# Designing a minibinder against an mRNA interferase

The target is an mRNA interferase from Microbacteriaceae.

Target sequence: MHRGRIVLVEFDPARGAEQRTTRPAVVVSNHGANAAAECSAYGVITVVPLTGNVRQVRPYQVCVPAERSGRGRDSKAQAEQVRSISVARVVRGLGWLDAELSAALDEALQVHLPL

Starting binder sequence: MSKSKAELLLKAGDAEAKLKDGKVYLIDKKKGKVVSFDSKELIKIFKELAEGNLSADELDEHFDVLIEIAKADNLPPEVVESIKKLQKEVKKKQ

Co-folded model of the target and the binder:
């Protein structure tokens, strides 16, 4: 599990929904945290969800063009929705952000969380 | 053991998805084509589609994920095309 990997994740239901929704996300936790999570019964990684709704891309979001991600349509990484998940909720790998998109996502995270 | 009774997951036009004995069958009744797969991940996502609680954007995302998994697992191109046909027919019902 490495930072910049696109993974399919089973998310918990939001407000009043009856079932989990399986959606893509980008792993953004550091290598040491990811490695520790894979070796632990309580392993936790940090991800940023992707959505196909690209109508408005805010400064804390990143457009991920289809041709640069190996995906069938453009998507948007929503850094404002960054969250921790159990590594057990990772269903499979889907692909990778390239270095430029990963850097853009780092910047979007800093916009949202001014460190 | 249970009888082999198919559960209809989705129907749109001449395209259907049915679940039977741990496999999903994609049926094109007009062309008489049937493909199937037993991937647990694909079946999970098809069941989420069948719930009927997804927005139009969420439906498109689920179909995109189905296609991505089918390609990544090297499923026959006919499976990918059948998923795309089902997506087209589902979108027509909008």
């Amino acid at each position: 599990m490495h930072r910049g990997r696109i993974v399919l994740v089973e998310f918990d239901p939001a407000r009043g929904a009856e079932q989990r929704t399986t959606r893509p996300a980008v792993v953004v936790s550091n290598h040491g945290a990811n490695a520790a999570a894979e070796c632990s019964a309580y392993g936790v990684i940090t991800v940023v969800p992707l959505t196909g709704n690209v109508r408005q891309v805010r400064p804390y979001q990143v457009c991920v063009p289809a041709e640069r991600s190996g995906r069938g349509r453009d998507s948007k990484a929503q850094a404002e929705q960054v969250r921790s998940i159990s590594v057990a909720r990772v269903v499979r790998g889907l692909g990778w952000l390239d270095a430029e998109l990963s850097a853009a996502l780092d910047e979007a995270l800093q916009v949202h969380l001014p460190l | 053991m249970s009888k082999s009774k198919a559960e209809l997951l989705l129907k749109a036009g001449d395209a259907e998805a049915k679940l039977k004995d741990g496999k999903v069958y994609l049926i094109d009744k007009k062309k008489g084509k049937v493909v199937s797969f037993d991937s647990k991940e694909l079946i999970k996502i098809f069941k989420e589609l069948a719930e009927g609680n997804l927005s139009a954007d969420e439906l498109d995302e689920h179909f995109d994920v189905l296609i991505e998994i089918a390609k990544a697992d090297n499923l026959p191109p006919e499976v990918v095309e059948s998923i795309k046909k089902l997506q087209k027919e589902v979108k027509k019902k909008q």

All structures and binding effects described here are computed, and only experiments could confirm them.

## Along helix 2 and beside target Arg92

Q: Trial 1 applies p.Asp64Met and p.Ile69Gln to the starting binder, the first parent sequence. How does the variant compare?

A: It is expected to be a much weaker binder. In the parent sequence, binder Asp64 forms a salt bridge with target Arg73, and binder Ile69 rests against target Arg92. Methionine removes a complementary charge, and glutamine makes a nonpolar contact polar. Either could matter, but the variant cannot be placed reliably on the target.

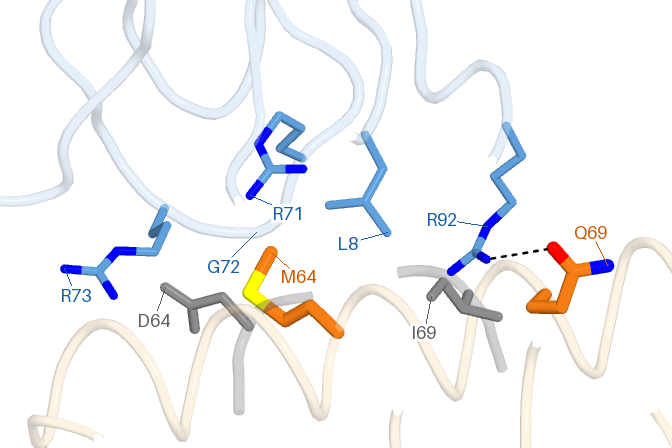
The edits p.Asp64Met and p.Ile69Gln near target Arg73 and Arg92, with old side chains gray, new ones orange and target residues blue. Each close-up shows one of several predicted models, with close polar atoms joined by dashes; the discussion ignores those that don't recur across predictions.

Q: What follows from p.Glu41Gln and p.Val65Ser in trial 2?

A: A much weaker binder is expected. Glu41, on binder helix 1, touches target Val91 and pairs with target Arg92, while binder Val65 lies against target Leu8. Glutamine lacks the charge, and small, polar serine is a poor partner for leucine. With no dependable model of the complex, both explanations remain inferences.

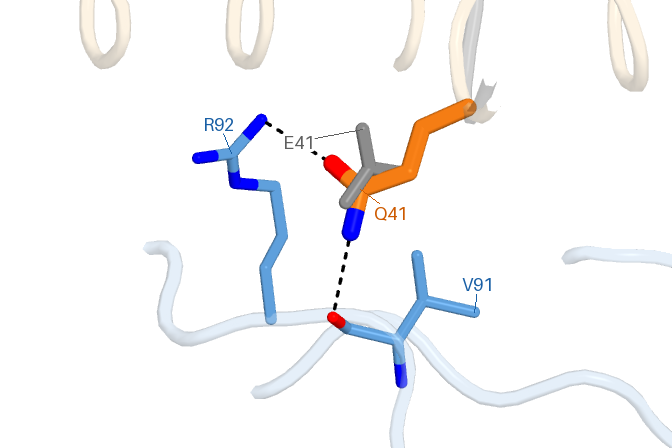
The edit p.Glu41Gln beside target Val91 and Arg92.

Q: Trial 3 pairs p.Val65Ser with p.Asp60Ile. What happens?

A: This too is expected to be a much weaker binder, and its placement is uncertain. Binder Asp60 only grazes target Arg73, so suspicion falls on losing the valine against target Leu8. Both serine variants fare badly, although neither tests that edit alone.

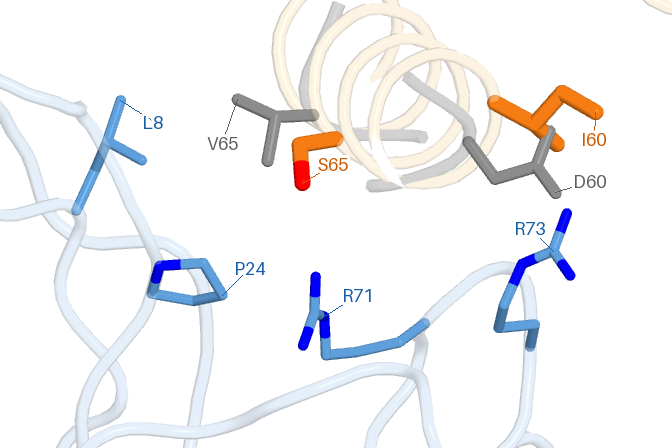
The edits p.Val65Ser and p.Asp60Ile, laid onto the earlier design's pose, with target Leu8, Pro24, Arg71 and Arg73.

Q: How do p.Glu68Asp and p.Ala72Ile fare in trial 4?

A: The variant is expected to be a stronger binder and becomes the parent sequence. Binder Asp68 keeps glutamate's packing and salt bridge with target Arg71 and adds a hydrogen bond to the backbone of target Gly72. Binder Ala72 hardly reached target Arg92, whereas the larger isoleucine meets nonpolar target Leu94. Together these gains appear to outweigh a lost salt bridge between binder Glu41 and target Arg92.

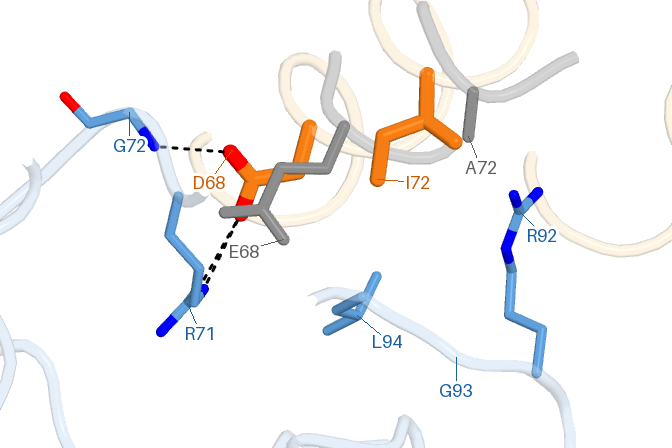
The edits p.Glu68Asp and p.Ala72Ile with target Arg71, Gly72, Arg92 and Leu94.

## Facing target Glu10, Thr51 and Gly52

Q: Trial 5 introduces p.Lys44Tyr and p.Glu61Ala. What is the effect?

A: The result is expected to be a much weaker binder. In the parent sequence, binder Lys44 pairs with target Glu10 and touches Thr22. Binder Glu61 contacts target Pro24, hydrogen bonds to the Gly52 backbone and pairs with Arg71. Each helix thus loses a charged partner for the target, but no trustworthy bound arrangement emerges, and the effects cannot be separated.

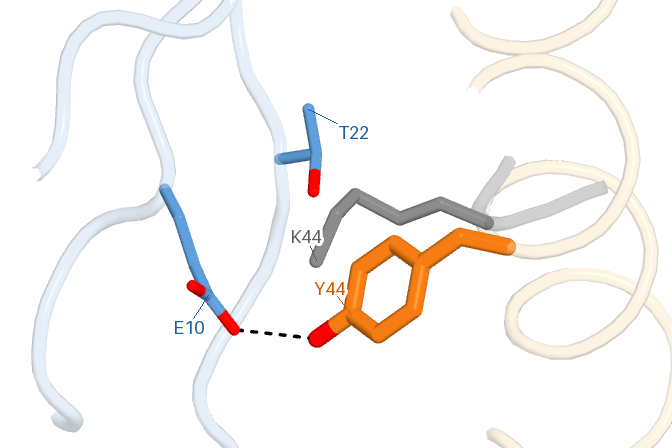
The edit p.Lys44Tyr near target Glu10 and Thr22.

Q: What does p.Glu61Asp do alone in trial 6?

A: It is expected to give a much stronger binder, and it is carried forward. Binder Asp61 keeps the hydrogen bond to the target Gly52 backbone and trades contacts with Pro24 and Arg71 for packing and a hydrogen bond with Thr51. Binder Val65 now touches target Pro24. Aspartate is one methylene shorter than glutamate, which seems to seat its carboxylate better against this stretch of the target.

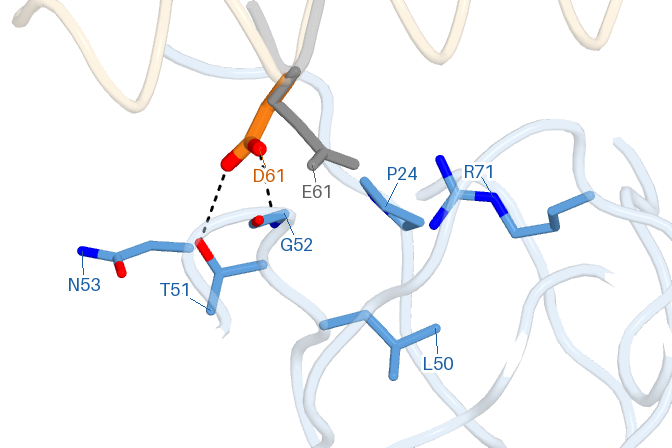
The edit p.Glu61Asp among target Pro24, Thr51, Gly52 and Arg71.

## The binder's loops and the contact with target Arg71

Q: Trial 7 makes p.Lys30Ser and p.Asn53Gly in the binder's loops. How does it compare?

A: It is expected to be a weaker binder. Neither position holds a consistent target contact before or after, so contacts do not explain the result. Glycine might make the loop between the helices too flexible.

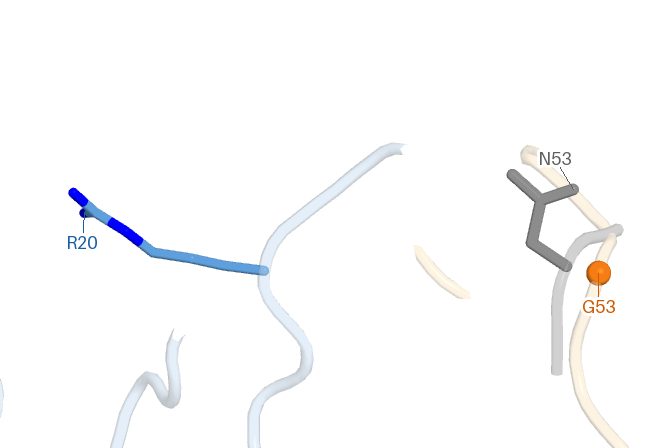
The edit p.Asn53Gly with target Arg20.

Q: What comes of p.Asn53Ser with p.Asp68Leu in trial 8?

A: The expectation is a much weaker binder, with no well-defined position on the target. Binder Asn53 has no lasting target contact to lose. Leucine at 68, however, can reproduce neither the salt bridge to target Arg71 nor the hydrogen bond to target Gly72, making it the likelier cause.

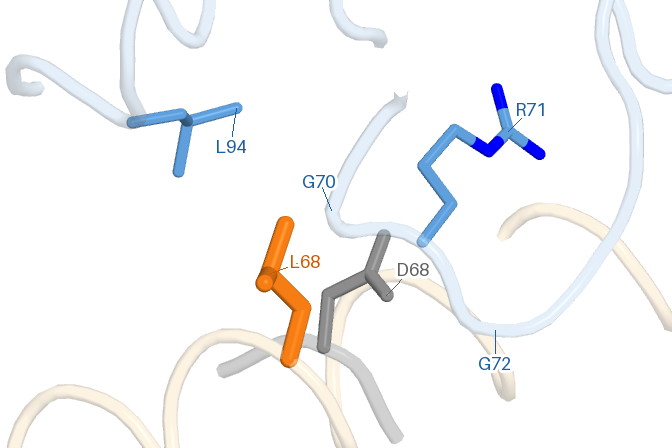
The edit p.Asp68Leu near target Arg71, Gly72 and Leu94.

## Helix 1 against target Thr22

Q: Trial 9 combines p.Glu48Asp and p.Asp73Ile. What results?

A: The pair is expected to make a much weaker binder. Binder Glu48 lies against target Thr21 and Thr22, hydrogen bonding to the latter's side chain and backbone. Binder Asp73 pairs with target Arg92. Aspartate may be too short at 48, and isoleucine cannot form a salt bridge, but the modelled complex is too uncertain to show the new contacts.

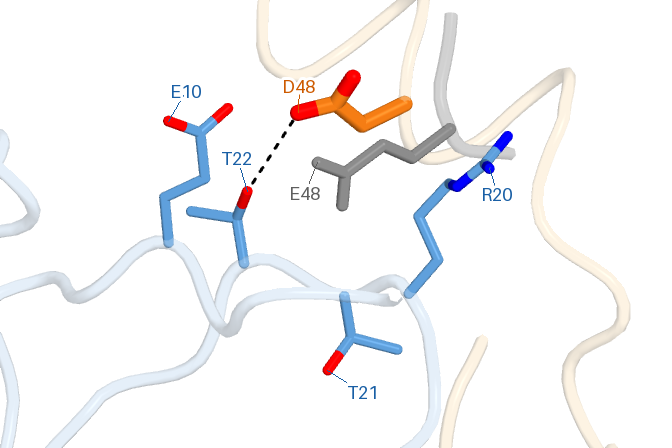
The edit p.Glu48Asp with target Glu10, Arg20, Thr21 and Thr22.

Q: How does p.Glu48Leu fare alone in trial 10?

A: This variant is expected to be a much weaker binder. Leucine only skims target Gln19, Arg20 and Thr22, and the hydrogen bonds to Thr22 disappear. Binder Lys44 also loses packing against target Glu10 and Thr22, as does binder Ile45 against that threonine. Glutamate's polar tip therefore seems to hold this part of helix 1 to the target strand.

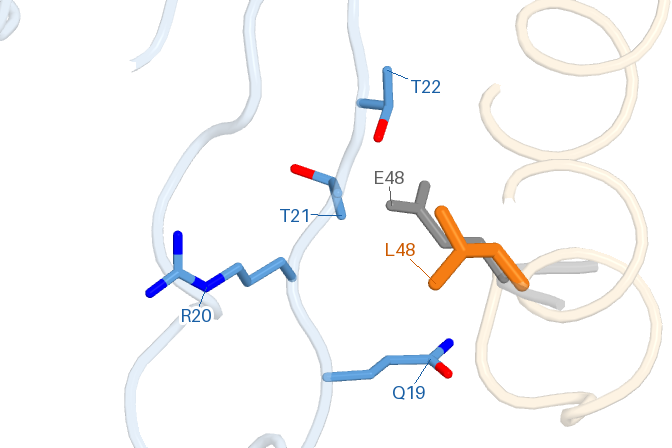
The edit p.Glu48Leu beside target Gln19, Arg20, Thr21 and Thr22.

## The target's arginine-bearing loops

Q: Trial 11 makes p.Asp68Glu and p.Gln87Arg. What is the outcome?

A: A much weaker binder is expected. Binder Glu68 still pairs with target Arg71 but lacks the hydrogen bond to Gly72. On binder helix 3, Gln87 had no persistent target contact, while Arg87 brings a positive charge close to target Arg73. Both the lost bond and repulsion may contribute.

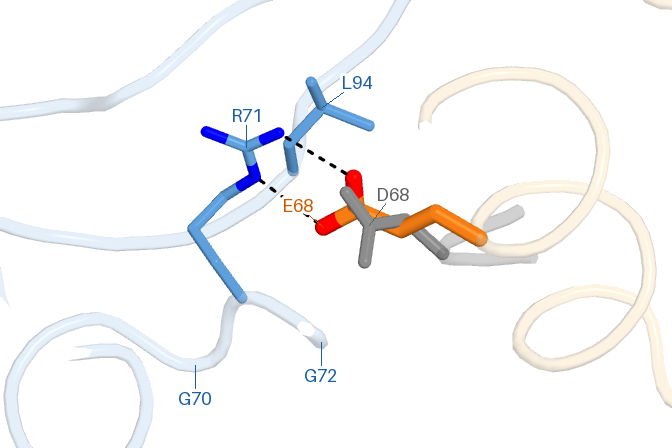
The edit p.Asp68Glu near target Arg71 and Gly72.

Q: What happens with p.Glu51Asn and p.Asp57Thr in trial 12?

A: The design is expected to be a weaker binder. Binder residue 51 merely brushes target Gln19 in either form. Binder Thr57 still touches target Asn53 but lacks aspartate's hydrogen bond to it and salt bridge to target Arg55, a plausible source of the decline. Binder Lys44 and Ile45 also lose contact with target Thr22.

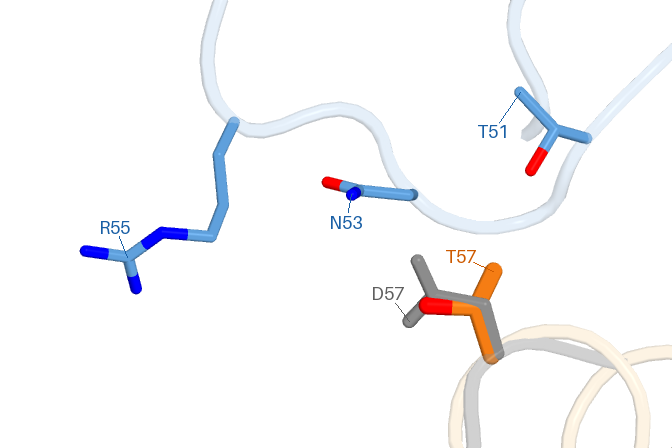
The edit p.Asp57Thr with target Thr51, Asn53 and Arg55.

Q: Trial 13 tests p.Asp68Tyr alone. How does it compare?

A: It is expected to be a much weaker binder, and its bound position is unresolved. Tyrosine has no charge to offer target Arg71, and its ring may not fit where aspartate meets the target Gly72 backbone. Here the loss can be assigned to binder position 68 itself.

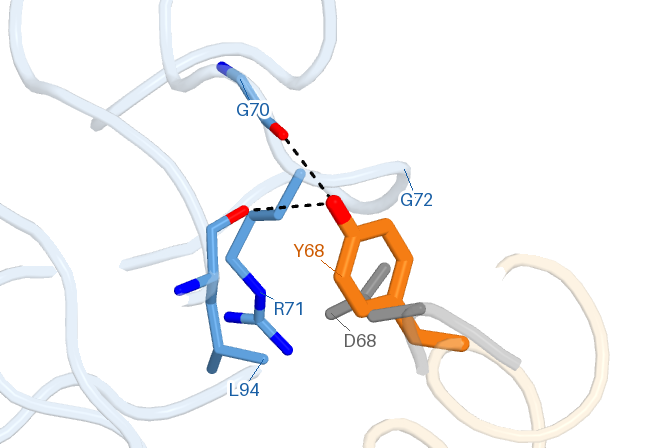
The edit p.Asp68Tyr beside target Arg71, Gly72 and Leu94.

Q: What do p.Glu51Ile and p.Leu54Tyr bring in trial 14?

A: They are expected to yield a much weaker binder. Binder residue 51 stays in marginal contact with target Gln19. Binder Leu54 grazed target Thr21, and tyrosine adds only glancing contact with Gln19 and Arg20. Binder Asp60 gains a salt bridge to target Arg73, but binder Lys44 and Ile45 lose packing on target Thr22, and the lysine on target Glu10. Helix 1 may be sitting less snugly.

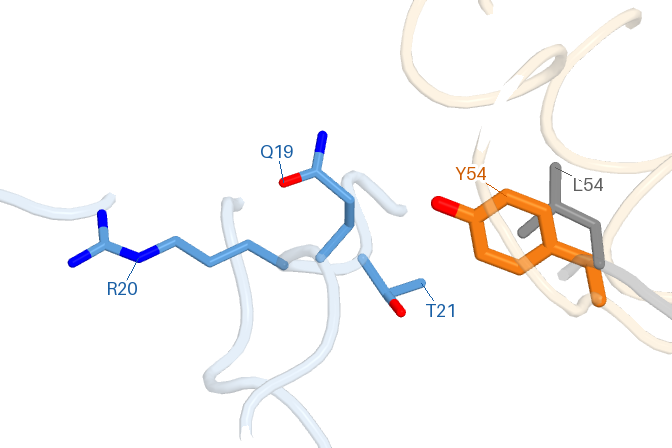
The edit p.Leu54Tyr with target Gln19, Arg20 and Thr21.

Q: Trial 15 joins p.Asp57Ser to p.Asp64Tyr. What follows?

A: The variant is expected to be a much weaker binder. Binder Ser57 scarcely reaches target Asn53 and has no salt bridge to Arg55. Binder Tyr64 lies against target Gly72 and Arg73 without aspartate's charge pairing. Binder Asp60 and Asp61 now pair with that arginine instead, while Asp61 leaves target Thr51 and binder Lys44 leaves target Thr22. The replacement salt bridges apparently do not cover these losses.

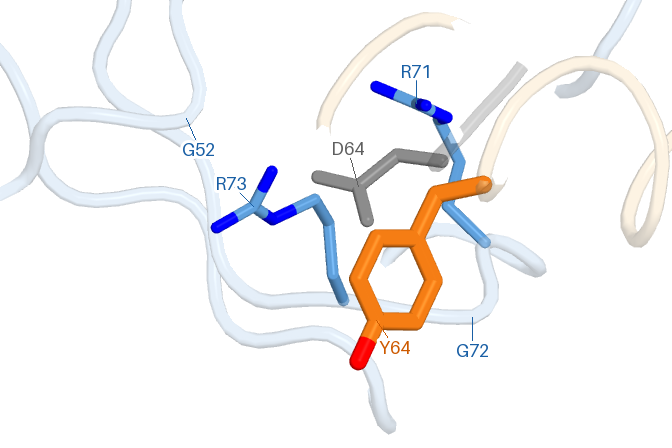
The edit p.Asp64Tyr among target Gly52, Arg71, Gly72 and Arg73.

## Helix 1 beside target Val91 and Glu10

Q: How do p.Glu41Asp and p.Leu42Met fare in trial 16?

A: The result is expected to be a stronger binder, and both edits enter the parent sequence. Like the glutamate in its parent sequence, binder Asp41 touches target Val91 and Arg92 and forms a salt bridge with the arginine. Binder residue 42 makes no regular target contact in either form. The contacts do not explain the gain, and neither edit can take sole credit.

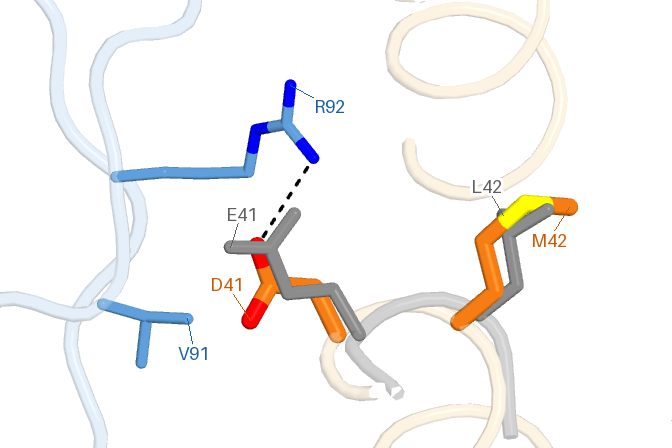
The edits p.Glu41Asp and p.Leu42Met with target Val91 and Arg92.

Q: Trial 17 makes p.Lys44Met and p.Val65Thr. What is the effect?

A: A weaker binder is expected. Binder Met44 touches target Glu10 and Val91 but loses lysine's salt bridge and its contact with target Thr22, which binder Ile45 also leaves. Binder Thr65 retains target Leu8 but loses Pro24. The missing charge, the hydroxyl in a nonpolar patch, or both could be responsible.

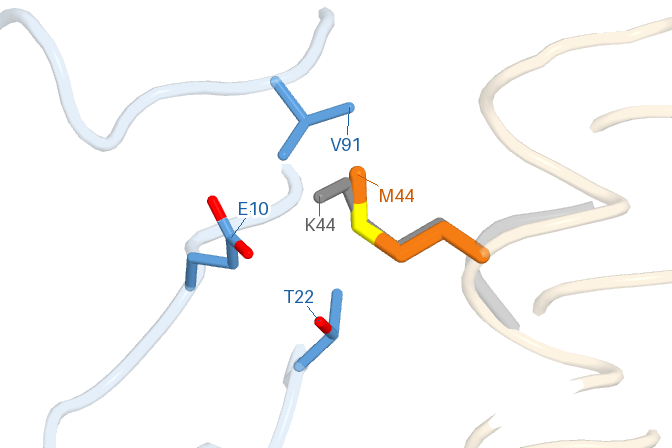
The edit p.Lys44Met near target Glu10, Thr22 and Val91.

Q: What comes of p.Lys44His and p.Glu51His in trial 18?

A: The variant is expected to be about as strong a binder as the parent sequence, which is retained. Binder His44 exchanges lysine's packing and salt bridge to target Glu10 for a hydrogen bond to target Thr22. Binder His51 keeps contact with target Gln19 and adds a hydrogen bond to it. These bonds may offset both the lost bridge and a new close approach between two negative charges, binder Glu48 and target Glu10.

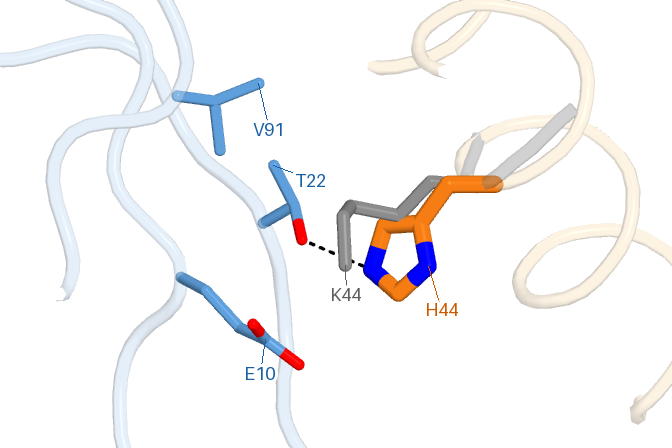
The edit p.Lys44His near target Glu10, Thr22 and Val91.

## The whole interface

The best design comes from trial 16 and carries p.Glu41Asp, p.Leu42Met, p.Glu61Asp, p.Glu68Asp and p.Ala72Ile. It is expected to be a much stronger binder than the start, and its interface is predicted with confidence.

Final binder sequence: MSKSKAELLLKAGDAEAKLKDGKVYLIDKKKGKVVSFDSKDMIKIFKELAEGNLSADELDDHFDVLIDIAKIDNLPPEVVESIKKLQKEVKKKQ

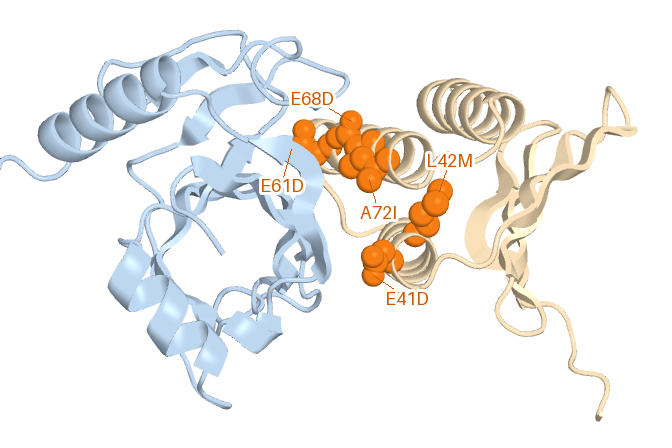
The final complex, with the target pale blue, the binder pale orange and side chains that differ from the start as orange spheres.

The predictions favor an acidic face on binder helix 2: Asp57 toward target Asn53 and Arg55, Asp61 toward target Thr51 and Gly52, Asp64 toward target Arg73, Asp68 toward target Arg71 and Gly72, and Asp73 toward target Arg92. Single edits support aspartate over glutamate at 61 and over tyrosine at 68; the other acids were changed only in pairs of edits. Among these charges, nonpolar binder Val65, Ile69 and Ile72 cover target Leu8, Pro24, Arg92 and Leu94.

On helix 1, the predictions favor binder Glu48 hydrogen bonding to target Thr22, an acid at 41 beside target Arg92, and Ile45 against target Thr22. Binder Lys44 suits target Glu10, although histidines at 44 and 51 together do about as well. The predictions argue against replacing the bonded acids with hydrophobic or aromatic side chains. More tentatively, they disfavor a polar residue at binder position 65, a positive charge near target Arg73, and edits that loosen helix 1 from target Thr22.